# Shaping a minibinder against CutA

A loop proline, flanked by a histidine and a tyrosine, sits at the heart of this site on CutA, a divalent-cation tolerance protein from Alteromonadaceae. All structures and binding outcomes here are computer predictions, not measurements.

Target sequence: MTVSDICLVLCTCPDNEVAGQIARAAVEQKRAACVNILPGLTSVYSWQGKVEQDSEVQLLMKTTHGNTDELYKLALSLHPYDEPEWLVIDVCGGSATYLDWIRSSTR

Starting 87-residue minibinder: SMSEEELAEAIRRLADVLRRLEEVADEIPEGQGRIERLIEQLLEYAEILIEAIENRDDEKIREKVQMLEVTIDFIERRVAEIREENQ

The two are predicted to dock like this:
Amino acid sequence: MTVSDICLVLCTCPDNEVAGQIARAAVEQKRAACVNILPGLTSVYSWQGKVEQDSEVQLLMKTTHGNTDELYKLALSLHPYDEPEWLVIDVCGGSATYLDWIRSSTR
Amino acid sequence: SMSEEELAEAIRRLADVLRRLEEVADEIPEGQGRIERLIEQLLEYAEILIEAIENRDDEKIREKVQMLEVTIDFIERRVAEIREENQ
Repeated sequence: MTVSDICLVLCTCPDNEVAGQIARAAVEQKRAACVNILPGLTSVYSWQGKVEQDSEVQLLMKTTHGNTDELYKLALSLHPYDEPEWLVIDVCGGSATYLDWIRSSTR
Repeated sequence: SMSEEELAEAIRRLADVLRRLEEVADEIPEGQGRIERLIEQLLEYAEILIEAIENRDDEKIREKVQMLEVTIDFIERRVAEIREENQ
């Protein structure tokens, strides 16, 4: 059961430069309260009939549902892929003070 | 709306991106499917930009110039990384 306006957004980036640019812009424009940049991701996927493997970087962005559309536009403007990973996951709970901090730190 | 100077600048940035693509393309090893897809994507952005210029769609012009530059920046970084790996 989801009882929160808070969400976590997953976005996979091809390298640290892209990840850093998106993370900084997201926080500076108050579209996310915090962005974790997790290096060392190995992505395995099918591409043109072949299984490929790449090193990538995972963003975890803490924000509110009201910000996700603008956050997506921001990420697309900085991401070299035209359809990057973008998954919005409802946060079903958390400490009240932390959730309030996310709300107050975003638009 | 976009001034003549702003439009000329968009055209110069497109030309710069295409020159950079030409310079990096000779350095791409075979079997680099992700880079090949990004090149296709970059060329698609260029086509959309040309159409946006013809239609005087200022927002789309700015958007596609940005996307062209983001894409070529990444392609150049990835090719440089591959060259270092092969040394």

That proline is the target's P80. The binder's helix 3 lies across it, reaching target residues S77, P14 and D15, while helix 2 faces the target's aromatic Y45, W47 and Y81 and acidic D54 and D82. Each candidate carries substitutions in the binder and is compared with the working design, the best so far, which is initially the starting sequence.

## 1. Q41->F

What does Q41->F do in helix 2? Predicted affinity stays about the same. Glutamine hydrogen-bonds to the target backbone at P80 and D82, whereas phenylalanine rests against the target's W47. The aromatic contact may roughly repay the lost bonds, and the substitution is not kept.

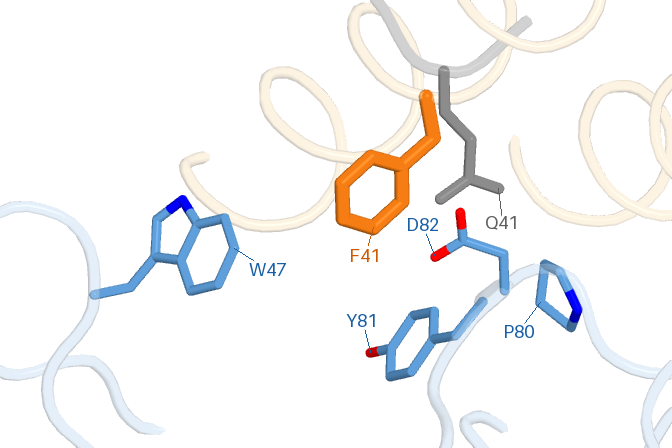
Q41->F near target W47, P80, Y81 and D82, with the old side chain gray, the new one orange and target residues blue. Here and below, any dashes link polar atoms that lie close in one sampled model; the text goes by what most predictions agree on, which may be fewer bonds.

## 2. L38->F

How does L38->F fare, one turn away? It is expected to reduce affinity. Leucine nestles against the target's Y81, where a rigid ring may be too bulky, though the candidate has no dependable pose to confirm this.

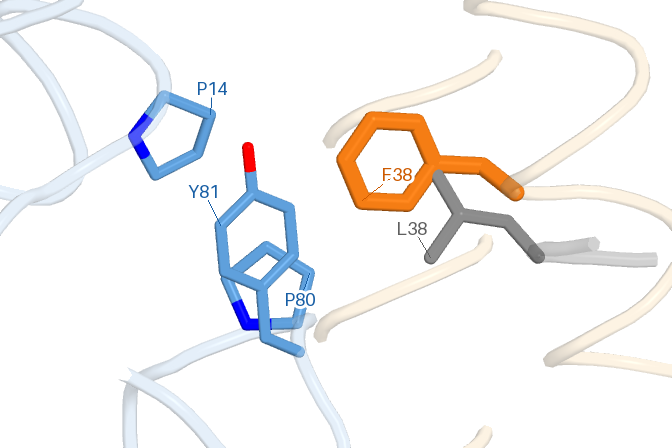
L38->F beside target P14, P80 and Y81.

## 3. Y45->V/V70->K/F74->Y

What follows from Y45->V/V70->K/F74->Y? Predicted affinity falls, and the binder's placement is uncertain. Its own Y45 only grazes the target, but V70 and F74 in helix 3 both cover target P80. Added charge and polarity may suit that nonpolar ring poorly, although no substitution is isolated here.

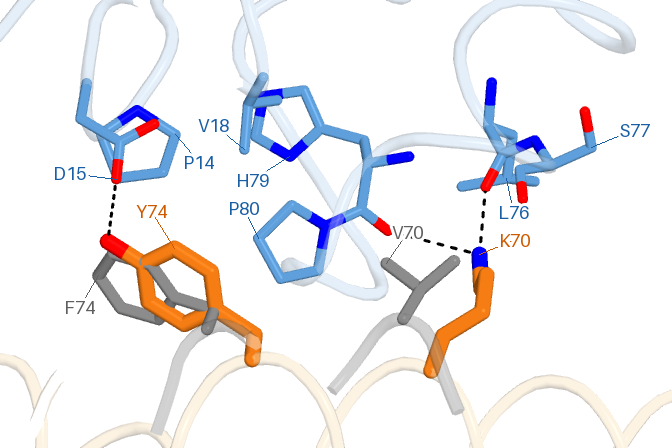
V70->K/F74->Y near target P14, D15, H79 and P80.

## 4. R34->E

What does reversing a charge with R34->E do? The expected result is reduced affinity. This helix 2 arginine hydrogen-bonds to the target's Y45 and Y81 and forms a salt bridge with its D54. Glutamate would plausibly repel that aspartate, but its contacts cannot be assigned reliably.

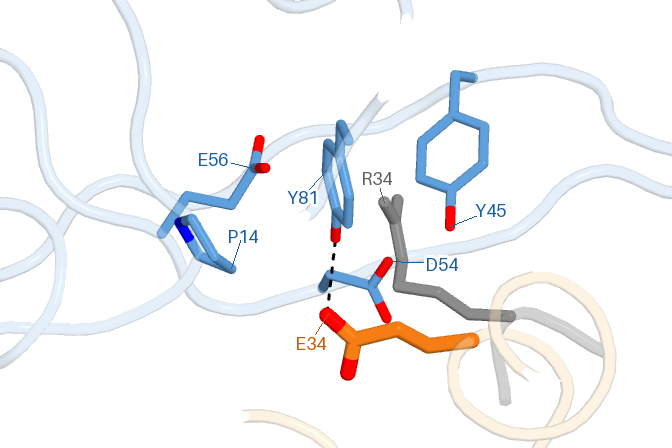
R34->E among target Y45, D54, E56 and Y81.

## 5. R37->P/F74->Q/R77->H

How does R37->P/F74->Q/R77->H compare? It is expected to reduce affinity sharply, and yields no trustworthy pose. Binder R37 and R77 pair with target D82 and D15 respectively, while F74 covers the target's P14 and P80. Lost charge, lost nonpolar surface and a proline disrupting helix 2 could all contribute.

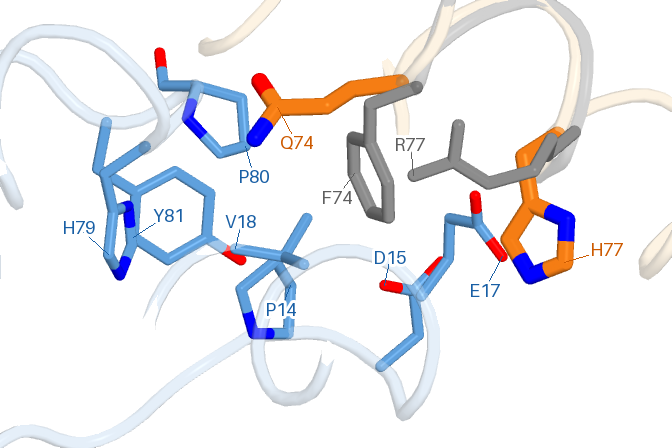
F74->Q/R77->H, laid onto the earlier design's pose, near target P14, D15, E17 and P80.

## 6. R34->E/Q41->M/M67->R

What happens with R34->E/Q41->M/M67->R? Expected affinity is essentially unchanged, so the working design stays. In a shifted pose, binder E34 has no lasting contact, and M41 exchanges backbone hydrogen bonds for packing against target W47 and Y81.

In helix 3, where methionine simply leans on target S77, R67 hydrogen-bonds to the target backbone at L76, H79 and Y81. Since R34->E alone is unfavorable, its companions apparently compensate, though their shares cannot be separated.

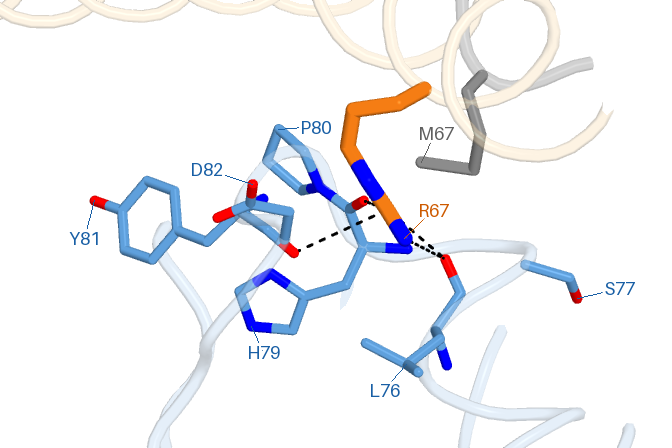
M67->R beside target L76, H79, Y81 and D82.

## 7. R34->I/L38->D/Q66->T

Where does R34->I/L38->D/Q66->T lead? A large reduction in affinity is expected, with the new contacts unresolved. Isoleucine cannot keep the salt bridge to target D54, aspartate brings charge to a nonpolar contact with target Y81, and threonine may be too short to reach the target's S77 backbone as Q66 does. Any of these could matter.

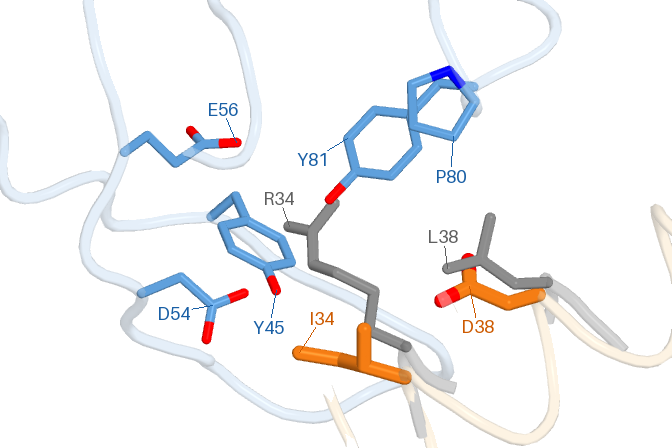
R34->I/L38->D, overlaid on the earlier design's pose, near target Y45, D54 and Y81.

## 8. G33->Y/Q66->S/R77->N

What is the effect of G33->Y/Q66->S/R77->N? Predicted affinity drops steeply, and no convincing pose emerges. Glycine just brushes target W47, so tyrosine might crowd it. The shorter residues at binder positions 66 and 77 may also forfeit the hydrogen bond to target S77 and the salt bridge to target D15.

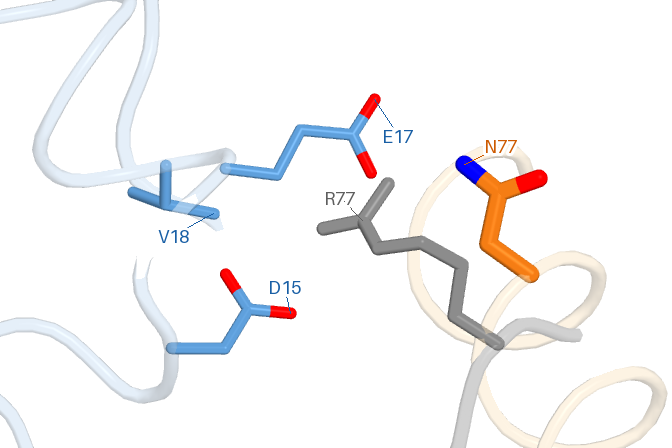
R77->N facing target D15, E17 and V18.

## 9. V70->I/F74->Y/R77->K

How do the conservative substitutions V70->I/F74->Y/R77->K fare? Together they are expected to reduce affinity. The original helix 3 residues span the target from P80 to D15 and E17. As their chemistry is broadly preserved, exact shape may matter, but the uncertain pose leaves the cause open.

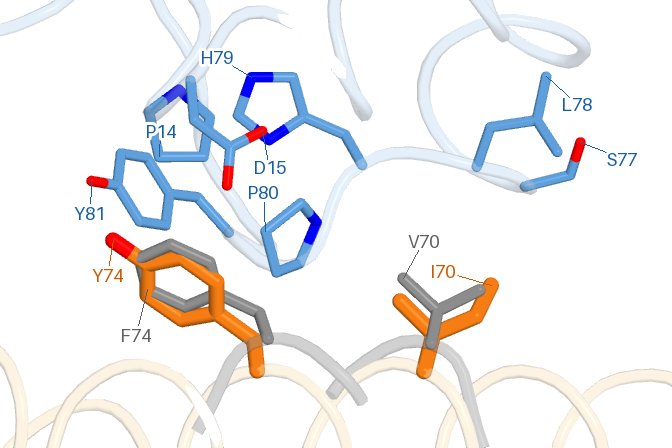
V70->I/F74->Y near target P14, L78, H79 and P80.

## 10. R77->V

What does R77->V do alone? It is expected to reduce affinity greatly. Arginine pairs with target D15 and lies along target E17. Although the new arrangement is unclear, short, neutral valine suggests by its poor showing that this acidic edge favors reach and positive charge.

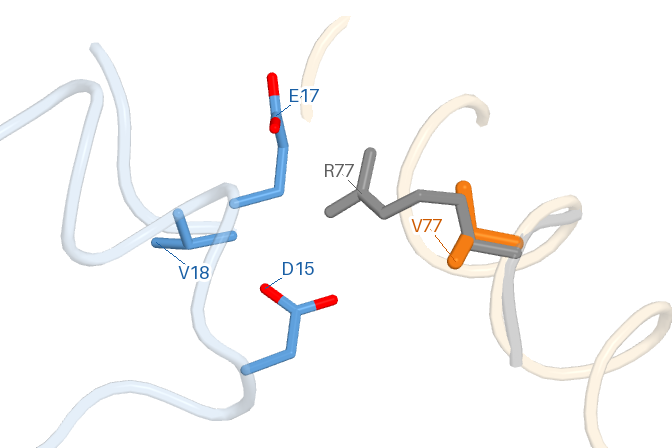
R77->V beside target D15, E17 and V18.

## 11. R34->Y

What comes of placing a ring in helix 2 with R34->Y? Much weaker binding is predicted, without a settled pose. Tyrosine could in principle pack with the target's Y45 and Y81, but it cannot replace arginine's salt bridge to target D54, a likely part of the cost.

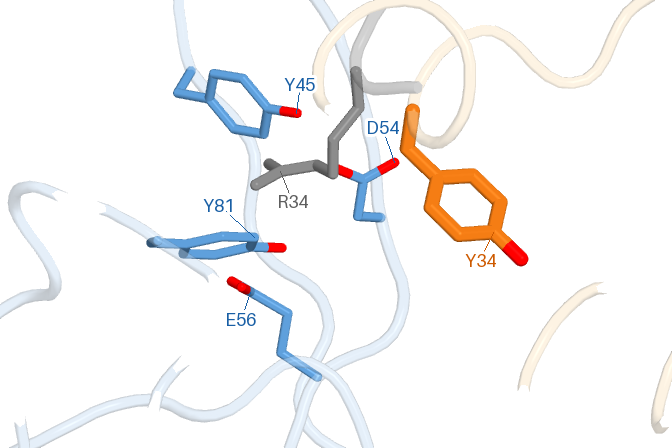
R34->Y among target Y45, D54, E56 and Y81.

## 12. R34->L/L38->I/R77->K

And R34->L/L38->I/R77->K? Reduced affinity is expected. Leucine removes the charge facing target D54, isoleucine alters the shape offered to target Y81, and lysine shortens the reach toward target D15. With no reliable pose, these remain possible causes only.

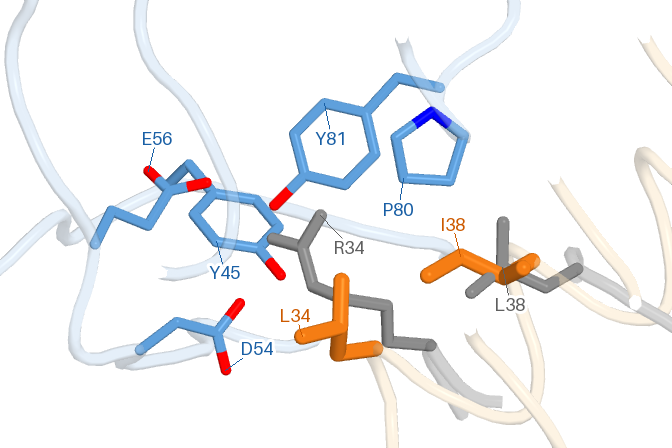
R34->L/L38->I near target Y45, D54, P80 and Y81.

## 13. I35->V

What does trimming helix 2 with I35->V do? It is expected to enhance affinity greatly, and this candidate becomes the working design. Neither isoleucine nor valine holds a steady contact with the target. Next door, however, binder R34 gains packing against target D54 and a salt bridge to target E56. The smaller side chain may let the helix settle differently, though the contacts do not show how.

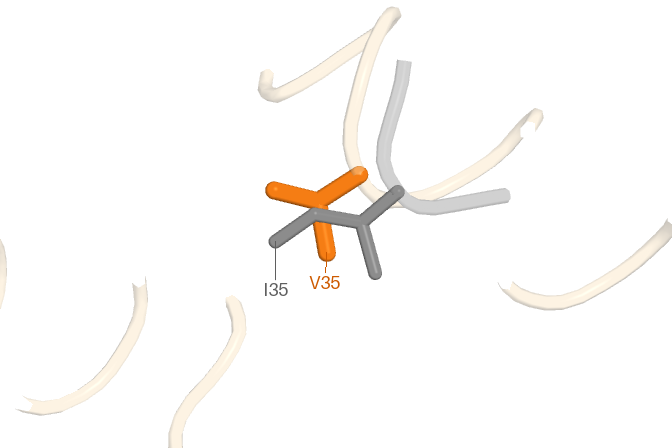
I35->V, with no target residue close enough to be drawn.

## 14. V70->K

How does V70->K fare by itself? A steep reduction in affinity is expected. Valine fits against target L78, H79 and P80, whereas lysine instead hydrogen-bonds to the target's S77 backbone. Binder R34 also loses its bridge to target D54. New polar contacts seem a poor exchange for compact nonpolar packing here.

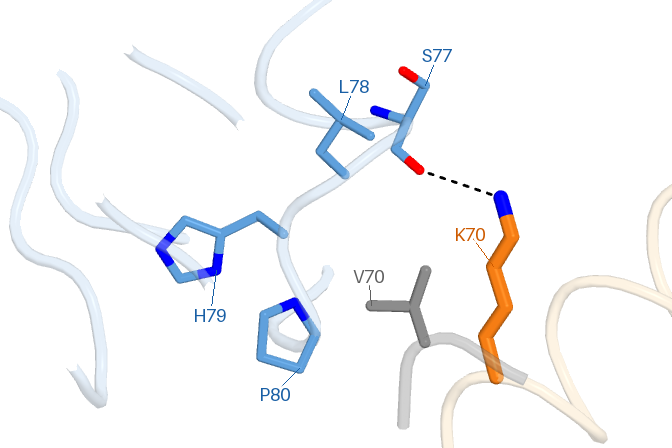
V70->K beside target S77, L78, H79 and P80.

## 15. R34->A/R37->P/F74->I

What results from R34->A/R37->P/F74->I? Predicted affinity is far lower, and the binder cannot be placed with confidence. Alanine cannot bridge to target D54 and E56. Proline cannot make R37's current hydrogen bond to target Y45, and isoleucine removes the ring over the target's prolines. The blame cannot be apportioned.

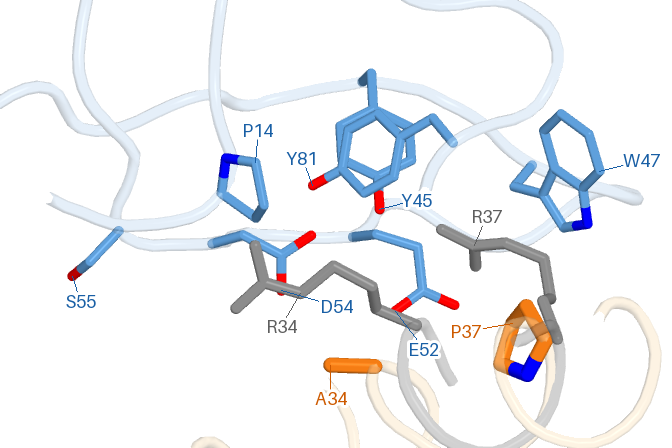
R34->A/R37->P, set onto the earlier design's pose, near target Y45, W47, D54 and Y81.

## 16. L42->I/E44->R/M67->K

How does L42->I/E44->R/M67->K compare? It is expected to enhance affinity, and all three substitutions join V35 in the working design. Binder position 42 has no lasting target contact before or after. At 44, arginine replaces an unengaged glutamate and pairs with target D82. At 67, lysine gives up methionine's contact with target S77 to lie on P80 and hydrogen-bond to the backbone of L76, H79 and Y81.

A target helix ends there, and exposed carbonyls at such ends generally welcome a positive donor. Elsewhere, binder R37 gains a salt bridge to target E52, binder Y45 a hydrogen bond to target D82, and binder T71 one to the target's P80 backbone. Better charge matching is a plausible explanation, but the credit belongs to the set.

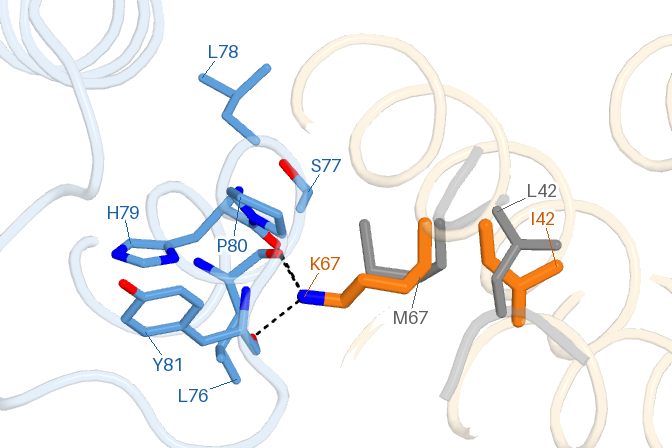
M67->K/L42->I with the target stretch from L76 to Y81.

## 17. R37->S/Q66->Y/V70->W

What does R37->S/Q66->Y/V70->W bring? It is expected to reduce affinity markedly. Serine still touches target W47 but loses the links to target Y45 and E52. Tyrosine bonds to target Q21 and L78 instead of S77, and tryptophan reaches target P14 and V18. The pose shifts, and binder K67 and T71 lose contacts around target P80, suggesting that added bulk may displace the existing fit.

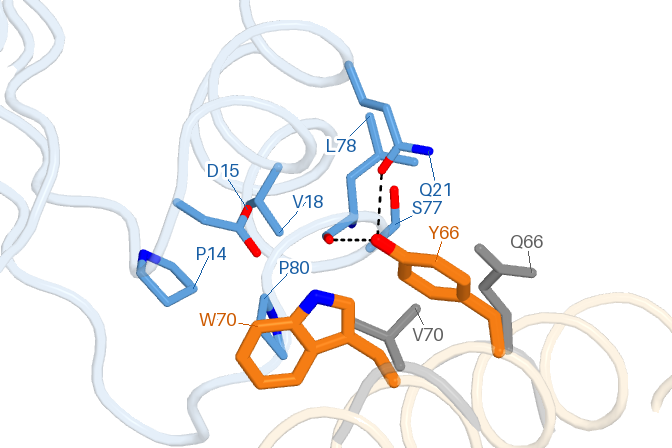
V70->W/Q66->Y, with the old binder laid onto the new pose, near target P14, V18, Q21, L78 and P80.

## 18. F74->I

What happens with F74->I alone? Modelled affinity falls a long way. Isoleucine still meets target P14 and P80, trading D15 for V18, while contacts elsewhere rearrange and binder R37 loses target E52. Phenylalanine's flat face probably suits the prolines better, though the contacts hardly explain so large a loss.

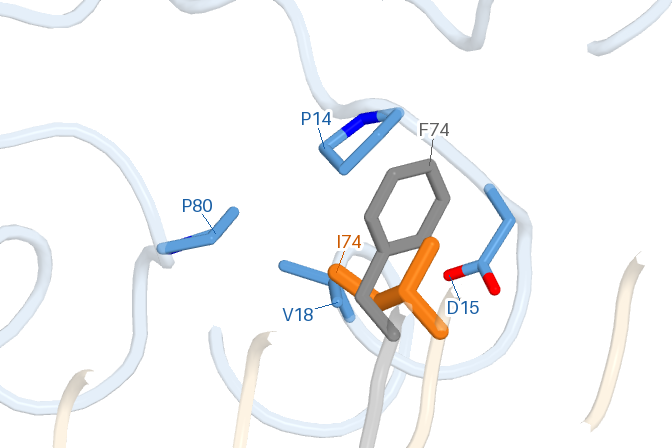
F74->I against target P14, D15, V18 and P80.

## 19. R37->M

How does R37->M fare? It is expected to reduce affinity. Methionine preserves the packing against target W47 but loses the hydrogen bond to target Y45 and the salt bridge to target E52. Binder R34 also loses its bridge to target D54. Arginine's charged tip seems to add something that a long nonpolar chain cannot.

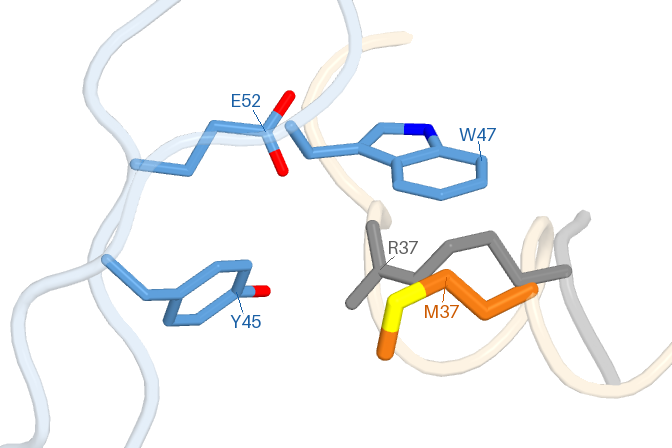
R37->M beside target Y45, W47 and E52.

## What CutA asks of a binder

The best design is candidate 16, carrying I35->V/L42->I/E44->R/M67->K. Its interface is confidently modelled, and it is expected to bind far more tightly than the starting design.

Its sequence: SMSEEELAEAIRRLADVLRRLEEVADEIPEGQGRVERLIEQILRYAEILIEAIENRDDEKIREKVQKLEVTIDFIERRVAEIREENQ

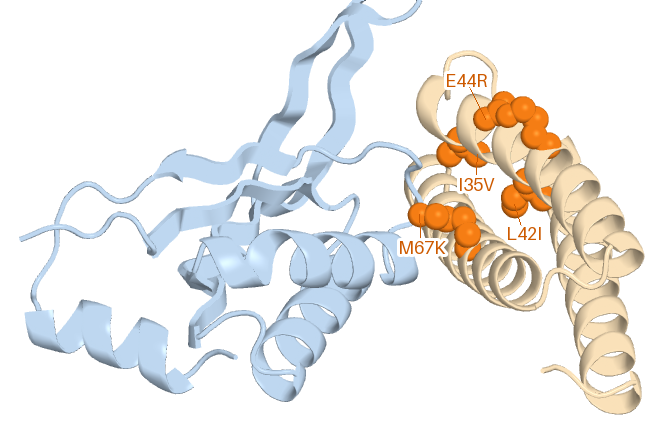
The whole final complex, with the target pale blue, the binder pale orange and side chains that differ from the start as orange spheres.

On helix 2, the predictions favor arginines at 34 and 37, which combine packing on the target's aromatic rings with salt bridges to its E52, D54 and E56. They prefer leucine to phenylalanine at 38, against target Y81, and valine to isoleucine at 35, away from direct contact.

On helix 3, they favor a compact valine at 70 and a flat phenylalanine at 74 around target P80, with arginine at 77 facing target D15. Binder Q66 and T71 supply hydrogen bonds to the target backbone. Lysine at 67, also facing that backbone, and arginine at 44, facing target D82, are favored as a set with I42.

The predictions argue against charge at binder position 70, a branched aliphatic side chain at 74, and removing the arginines at 34, 37 or 77 without compensation. Proline in helix 2 and a bulky ring at 70 also look unfavorable, though both appear only alongside other substitutions.